# A nanobody against a DUF5753 domain-containing protein from Bradyrhizobium

The nanobody covers a patch of this Bradyrhizobium DUF5753 domain-containing protein where strands, loops and a helical stretch meet, mixing charged side chains with nonpolar ones. All structures and binding effects here are predictions, and none of these binders has been made or assayed.

Target sequence: MIIECFGGGIVRLGEPLDFRRFKLVLHADAAPGTEAWPGITLLDDRDALVSIDLVPTLAGRPDDAGWDQRYAEMVDKAREHGWIDAERHAIRAHVERMS

Starting nanobody: EVQLVESGGGLVKPGGSLRLSCAASGFTLGQYGIAWFRQAPGKEREFVSKINIKGKTEYADSVKGRFTISRDNAKNSLYLQMNSLRAEDTAVYYCARPKPFDEDDYDIWGQGTLVTVSS

Residues are numbered sequentially along each chain, without an antibody numbering scheme. Each variant is compared with its parent, the best design so far.

## The CDR loops and the target's strands

Problem: What happens when Y32L in CDR1 is combined with P100Q in CDR3?

Solution: Computed binding goes down sharply, and the parent stays. In the parent, binder Tyr32 hydrogen-bonds to target Asp47, while Pro100 rests against target Asp47, Arg92, Ala93 and His94. The variant cannot be placed reliably on the target. Leucine lacks the hydroxyl and glutamine lacks the constrained ring, so either substitution could be responsible.

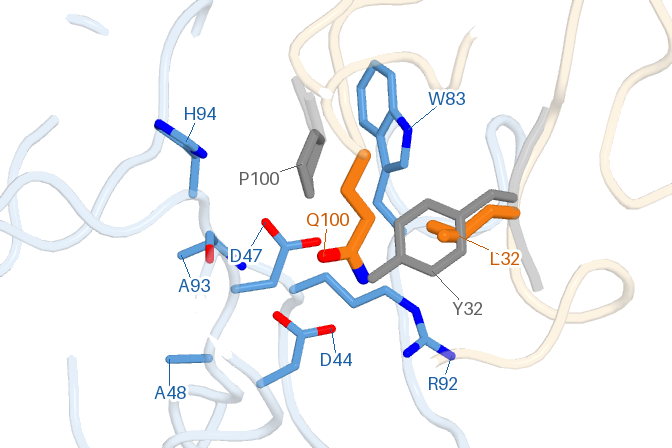
Y32L and P100Q are overlaid on the parent's pose near target Asp47, Arg92 and His94, with old side chains gray, new ones orange and target residues blue. Dashes in these pictures mark polar contacts in a single prediction; some don't hold up in repeat predictions, and the text doesn't count them.

Problem: How does the CDR3 pair F101L and I108L fare?

Solution: The calculation strongly disfavors it, and it is dropped. Binder Phe101 sits among target Arg21, Phe22, Met74, Ala78, Trp83 and Ile91, and binder Ile108 leans on target Arg46. No dependable bound arrangement emerges with the two leucines. Leucine may underfill the largely nonpolar pocket around position 101, although the two effects are not separated.

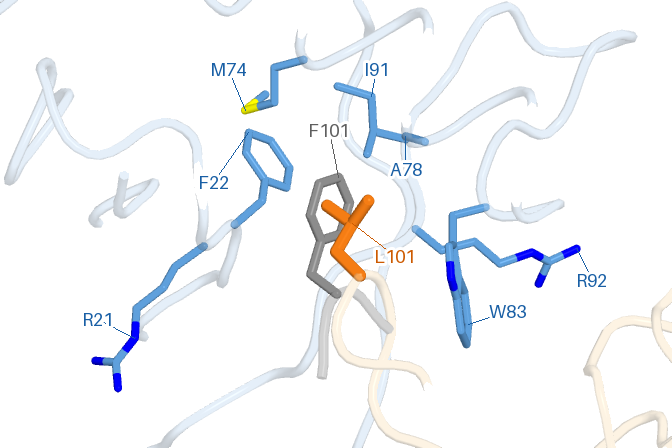
F101L is shown with target Phe22, Met74, Trp83 and Ile91.

Problem: What does I53P do in CDR2?

Solution: It is predicted to boost binding, and this variant becomes the parent. Isoleucine and proline both lie against Gly82 in a target loop, so the contacts do not explain the gain. Proline restricts the backbone and may hold CDR2 in a suitable shape.

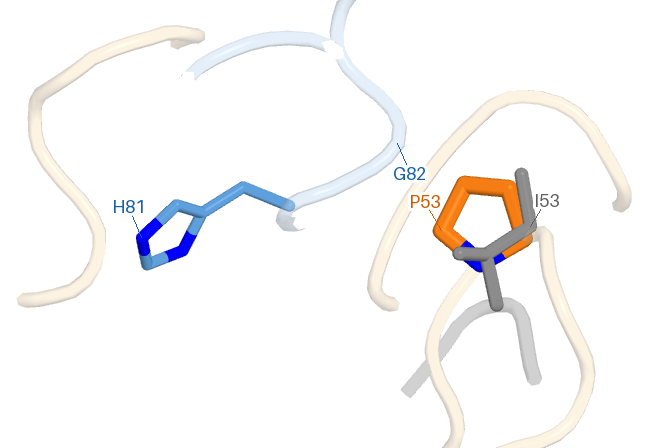
I53P appears beside target His81 and Gly82.

Problem: What follows from Q31L in CDR1 together with the reversal P53I?

Solution: The modelled interaction gets weaker, so Gln31 and Pro53 remain. Binder Gln31 lies along target Arg92 and hydrogen-bonds to it through both backbone and side chain, whereas leucine keeps only the packing. Position 53 still meets target Gly82. The lost hydrogen bonds may matter, but undoing I53P could itself account for the decline.

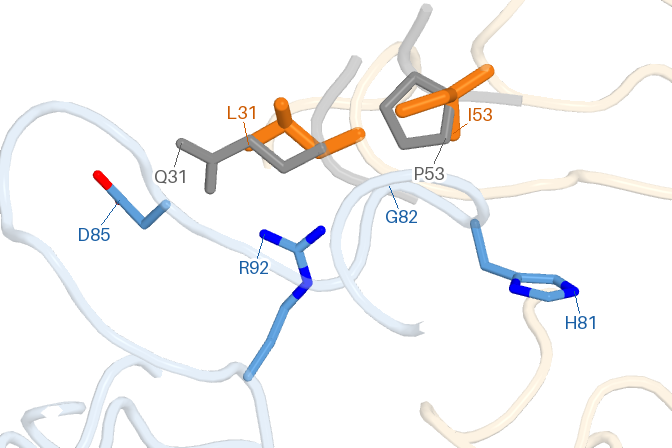
Q31L and P53I are drawn with target His81, Gly82, Asp85 and Arg92.

Problem: What is the effect of P100S alone in CDR3?

Solution: It is predicted to diminish binding greatly and is not kept. The binder's proline fits against target Asp47 and the strand from Arg92 to His94; with serine, the complex has no trustworthy geometry. A polar, more flexible residue probably gives up both ring packing and control of the loop's shape.

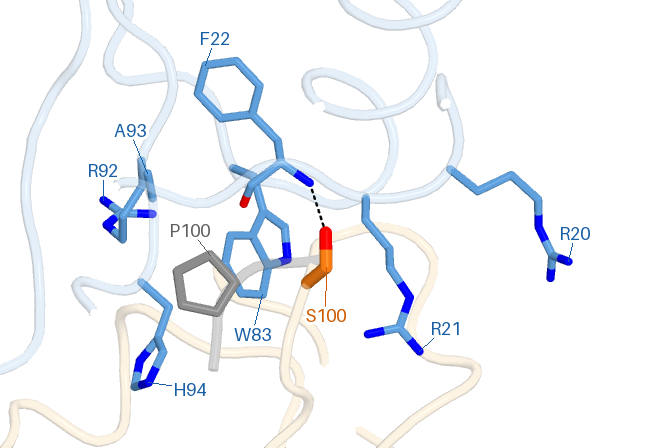
P100S is shown near target Trp83, Arg92, Ala93 and His94.

## Aromatic side chains at the rim and in the pocket

Problem: How does F27H in CDR1 affect the interaction?

Solution: Computed binding drops steeply, and Phe27 is retained. Both residues only graze target Asp44, so direct contacts offer no explanation. A phenylalanine here often supports CDR1 from within an antibody domain, a role that the more polar histidine may fill poorly.

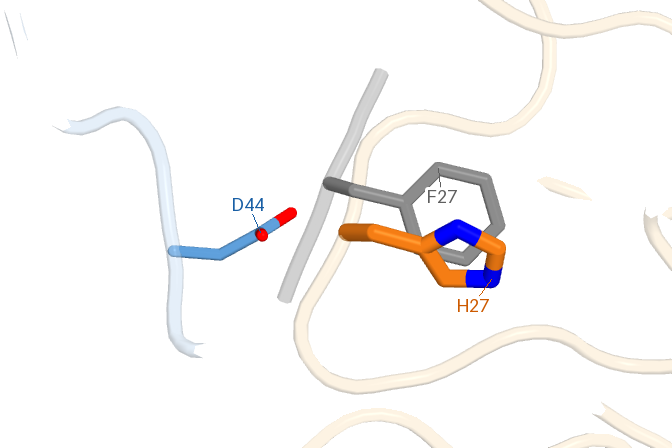
F27H appears with target Asp44.

Problem: What comes of F101W in CDR3?

Solution: The modelled interaction gets stronger, and Trp101 is carried forward. In this parent, phenylalanine touches target Arg21, Phe22, Ala78, Trp83 and Ile91. Tryptophan keeps these neighbors, reaches target Arg20 and Met74, and hydrogen-bonds to the backbone of target Arg92. Its larger ring system plausibly fills the pocket better while offering an NH donor that phenylalanine's side chain lacks.

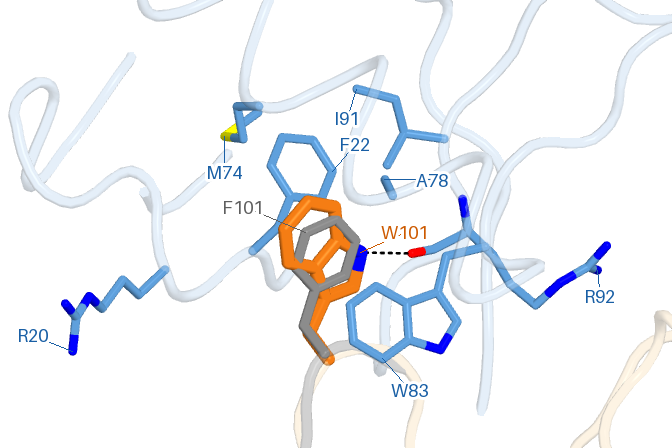
F101W is drawn among target Arg20, Phe22, Met74, Trp83 and Arg92.

## Charged positions around the interface

Problem: What does R97L do at the base of CDR3?

Solution: It is heavily disfavored by the calculation, and the parent stands. Binder Arg97 forms salt bridges with target Asp44 and Asp47, while the leucine variant finds no convincing placement. Leucine cannot pair with carboxylates, which suggests that this acidic patch needs a positive partner.

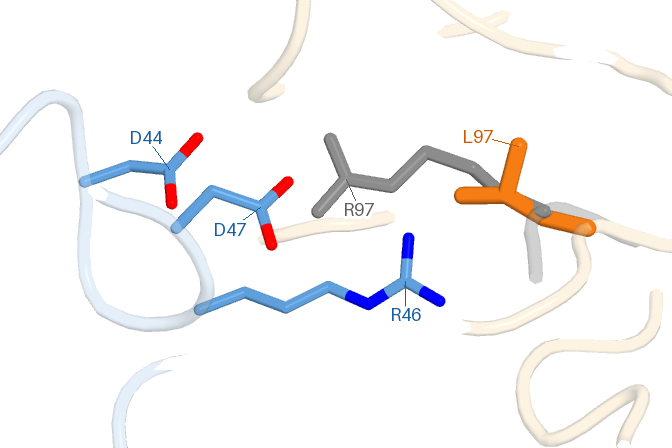
R97L is shown with target Asp44, Arg46 and Asp47.

Problem: How does the design respond to E58D in CDR2?

Solution: Computed binding is about the same, and Glu58 stays. Neither residue makes lasting contact with the target, so shortening the side chain while keeping its charge probably leaves the interface undisturbed.

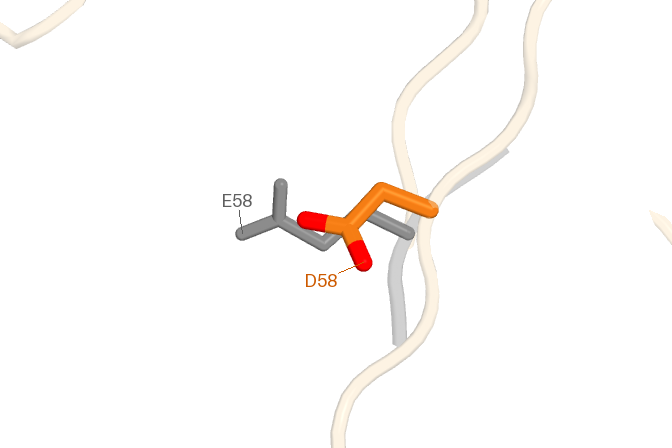
E58D is shown with no target residue near enough to draw.

Problem: What results from Q31D in CDR1 plus N52S in CDR2?

Solution: Computed binding goes up, and both substitutions enter the parent. Binder position 31 still lies against target Arg92, but glutamine's hydrogen bond gives way to aspartate's salt bridge. Neither asparagine nor serine at binder position 52 engages the target consistently. Charge pairing is a plausible reason for the gain, though no variant tests either substitution alone.

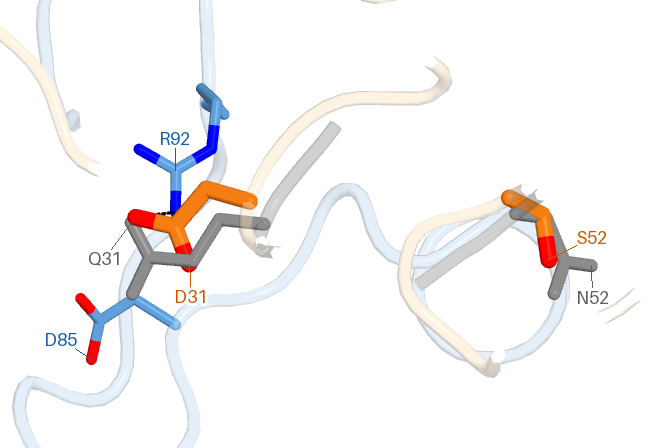
Q31D and N52S appear with target Asp85 and Arg92.

## The middle of CDR3

Problem: What does E103P do to the interaction?

Solution: Predicted binding is essentially unchanged, and the parent keeps Glu103. Glutamate and proline both rest on target Trp83. This suggests that the contact relies on side-chain carbons, which both supply, more than on charge.

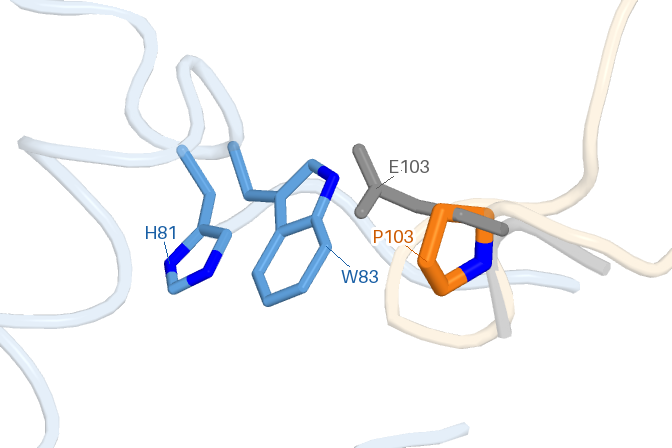
E103P is drawn beside target His81 and Trp83.

Problem: How does P100S fare now that the parent carries Asp31, Ser52 and Trp101?

Solution: The modelled interaction gets much weaker, and the variant is set aside. Proline still sits against target Asp47, Arg92, Ala93 and His94 in the parent, and serine again leaves the binding mode unresolved. The intervening gains apparently cannot make up for the missing ring.

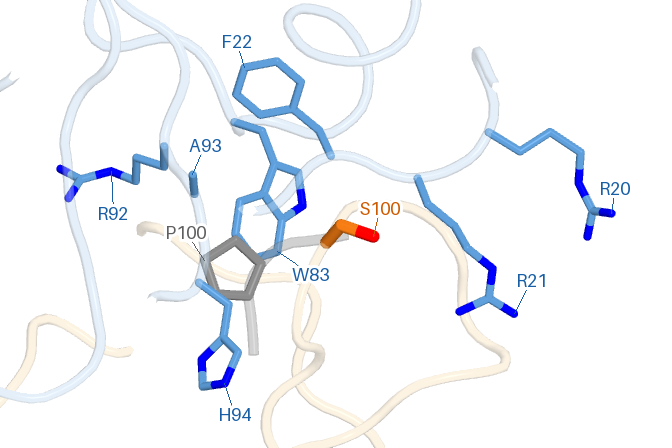
P100S appears with target Phe22, Arg92, Ala93 and His94.

Problem: What if P100S is paired with the reversal W101F?

Solution: The pair is predicted to diminish binding severely, and neither substitution is adopted. The variant has no reliable position on the target. It replaces both the proline that meets the target's strands and the tryptophan that fills the pocket and bonds to target Arg92's backbone. P100S alone already causes a large predicted loss, and a smaller aromatic neighbor does not rescue it.

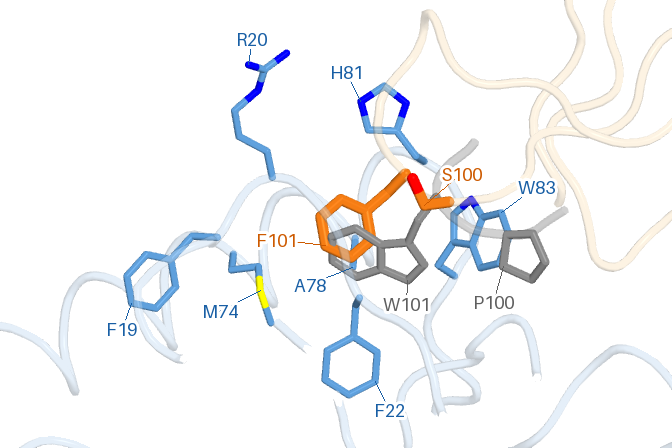
P100S and W101F are shown near target Phe22, Met74, Ala78 and Trp83.

Problem: What is the consequence of D102E?

Solution: The calculation shows no clear preference, so Asp102 remains. Neither acidic side chain holds a steady contact with the target, and the extra methylene is probably accommodated without affecting the interface.

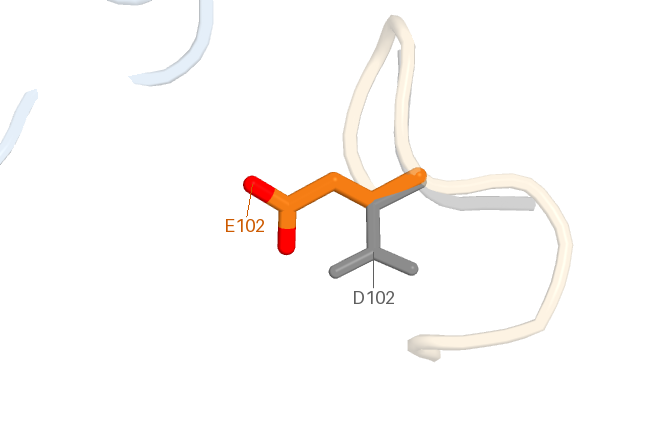
D102E is drawn without target residues, as none lies close enough.

Problem: How does K99T compare with the parent?

Solution: Computed binding goes far down, and Lys99 is kept. Threonine touches target His94 just as lysine does, but contacts change elsewhere. Binder Asp31 and Asp107 lose their salt bridges to target Arg92 and Arg46, respectively, and binder Pro53 leaves target Gly82. Binder Asp107 also comes close to the like-charged target Asp47. Lysine's length or charge may therefore help set the shape of CDR3 and the seating of the whole nanobody.

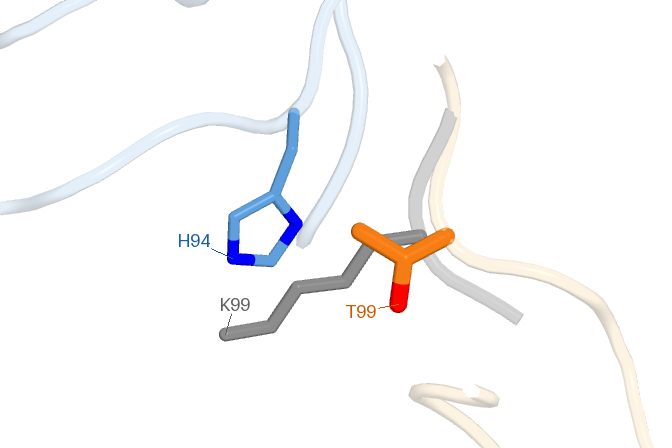
K99T appears next to target His94.

Problem: What happens with P100H?

Solution: The calculation disfavors it by a wide margin, leaving the parent in place. Proline nestles against target Asp47, Arg92, Ala93 and His94, whereas histidine yields no credible bound structure. Since small serine and bulky histidine both fare badly, proline's particular shape and backbone constraint probably matter more than size alone.

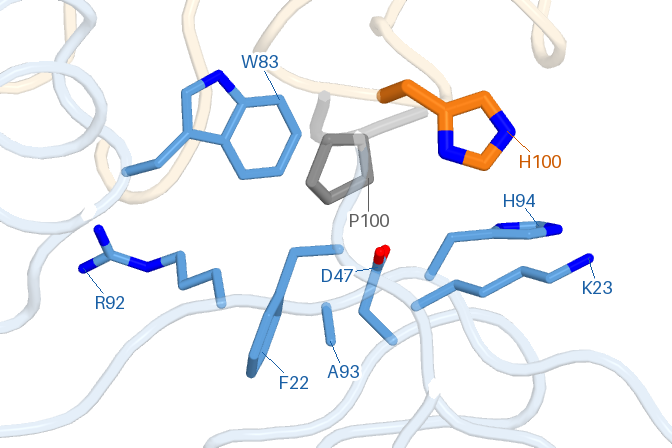
P100H is shown among target Asp47, Trp83, Arg92, Ala93 and His94.

## What the target wants from a binder

The best design overall carries Q31D, N52S, I53P and F101W. Its predicted binding is far stronger than that of the starting nanobody, and its interface is modelled with confidence.

Final nanobody: EVQLVESGGGLVKPGGSLRLSCAASGFTLGDYGIAWFRQAPGKEREFVSKISPKGKTEYADSVKGRFTISRDNAKNSLYLQMNSLRAEDTAVYYCARPKPWDEDDYDIWGQGTLVTVSS

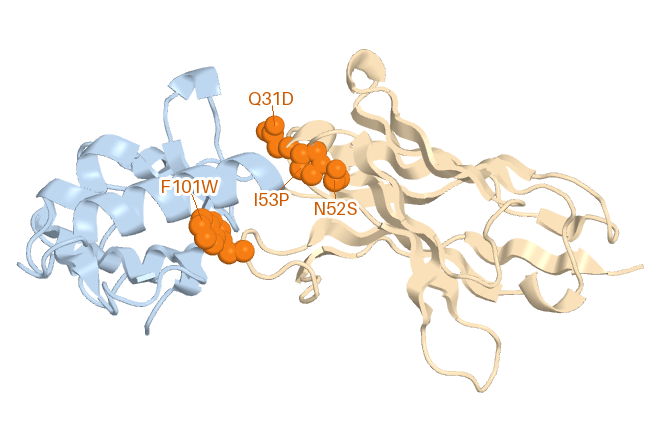
The whole final complex shows the target in pale blue and the binder in pale orange, with the side chains from Q31D, N52S, I53P and F101W as orange spheres.

The predictions favor an interface built around CDR3. They call for proline at binder position 100 against the target's strands, and a large aromatic at 101 in the pocket lined by target Phe22, Met74, Ala78, Trp83 and Ile91. Tryptophan is preferred there, probably because it adds a hydrogen bond to its packing.

Around that center, the favored design matches charges: binder Arg97 with target Asp44 and Asp47, binder Asp107 with target Arg46, and binder Asp31 with target Arg92. Binder Tyr32 adds a hydrogen bond to target Asp47. Among these, only Arg97 is tested by itself; Asp31 arrives with Ser52, Tyr32 changes only alongside Pro100, and Asp107 is never varied.

The calculations also prefer proline at binder position 53, phenylalanine at 27 and lysine at 99, possibly because they shape the loops, and are indifferent to the substitutions tried at 58, 102 and 103. They argue against replacing Pro100, shrinking the aromatic at 101 or making position 97 nonpolar, and against assuming that a residue with little target contact is free to change.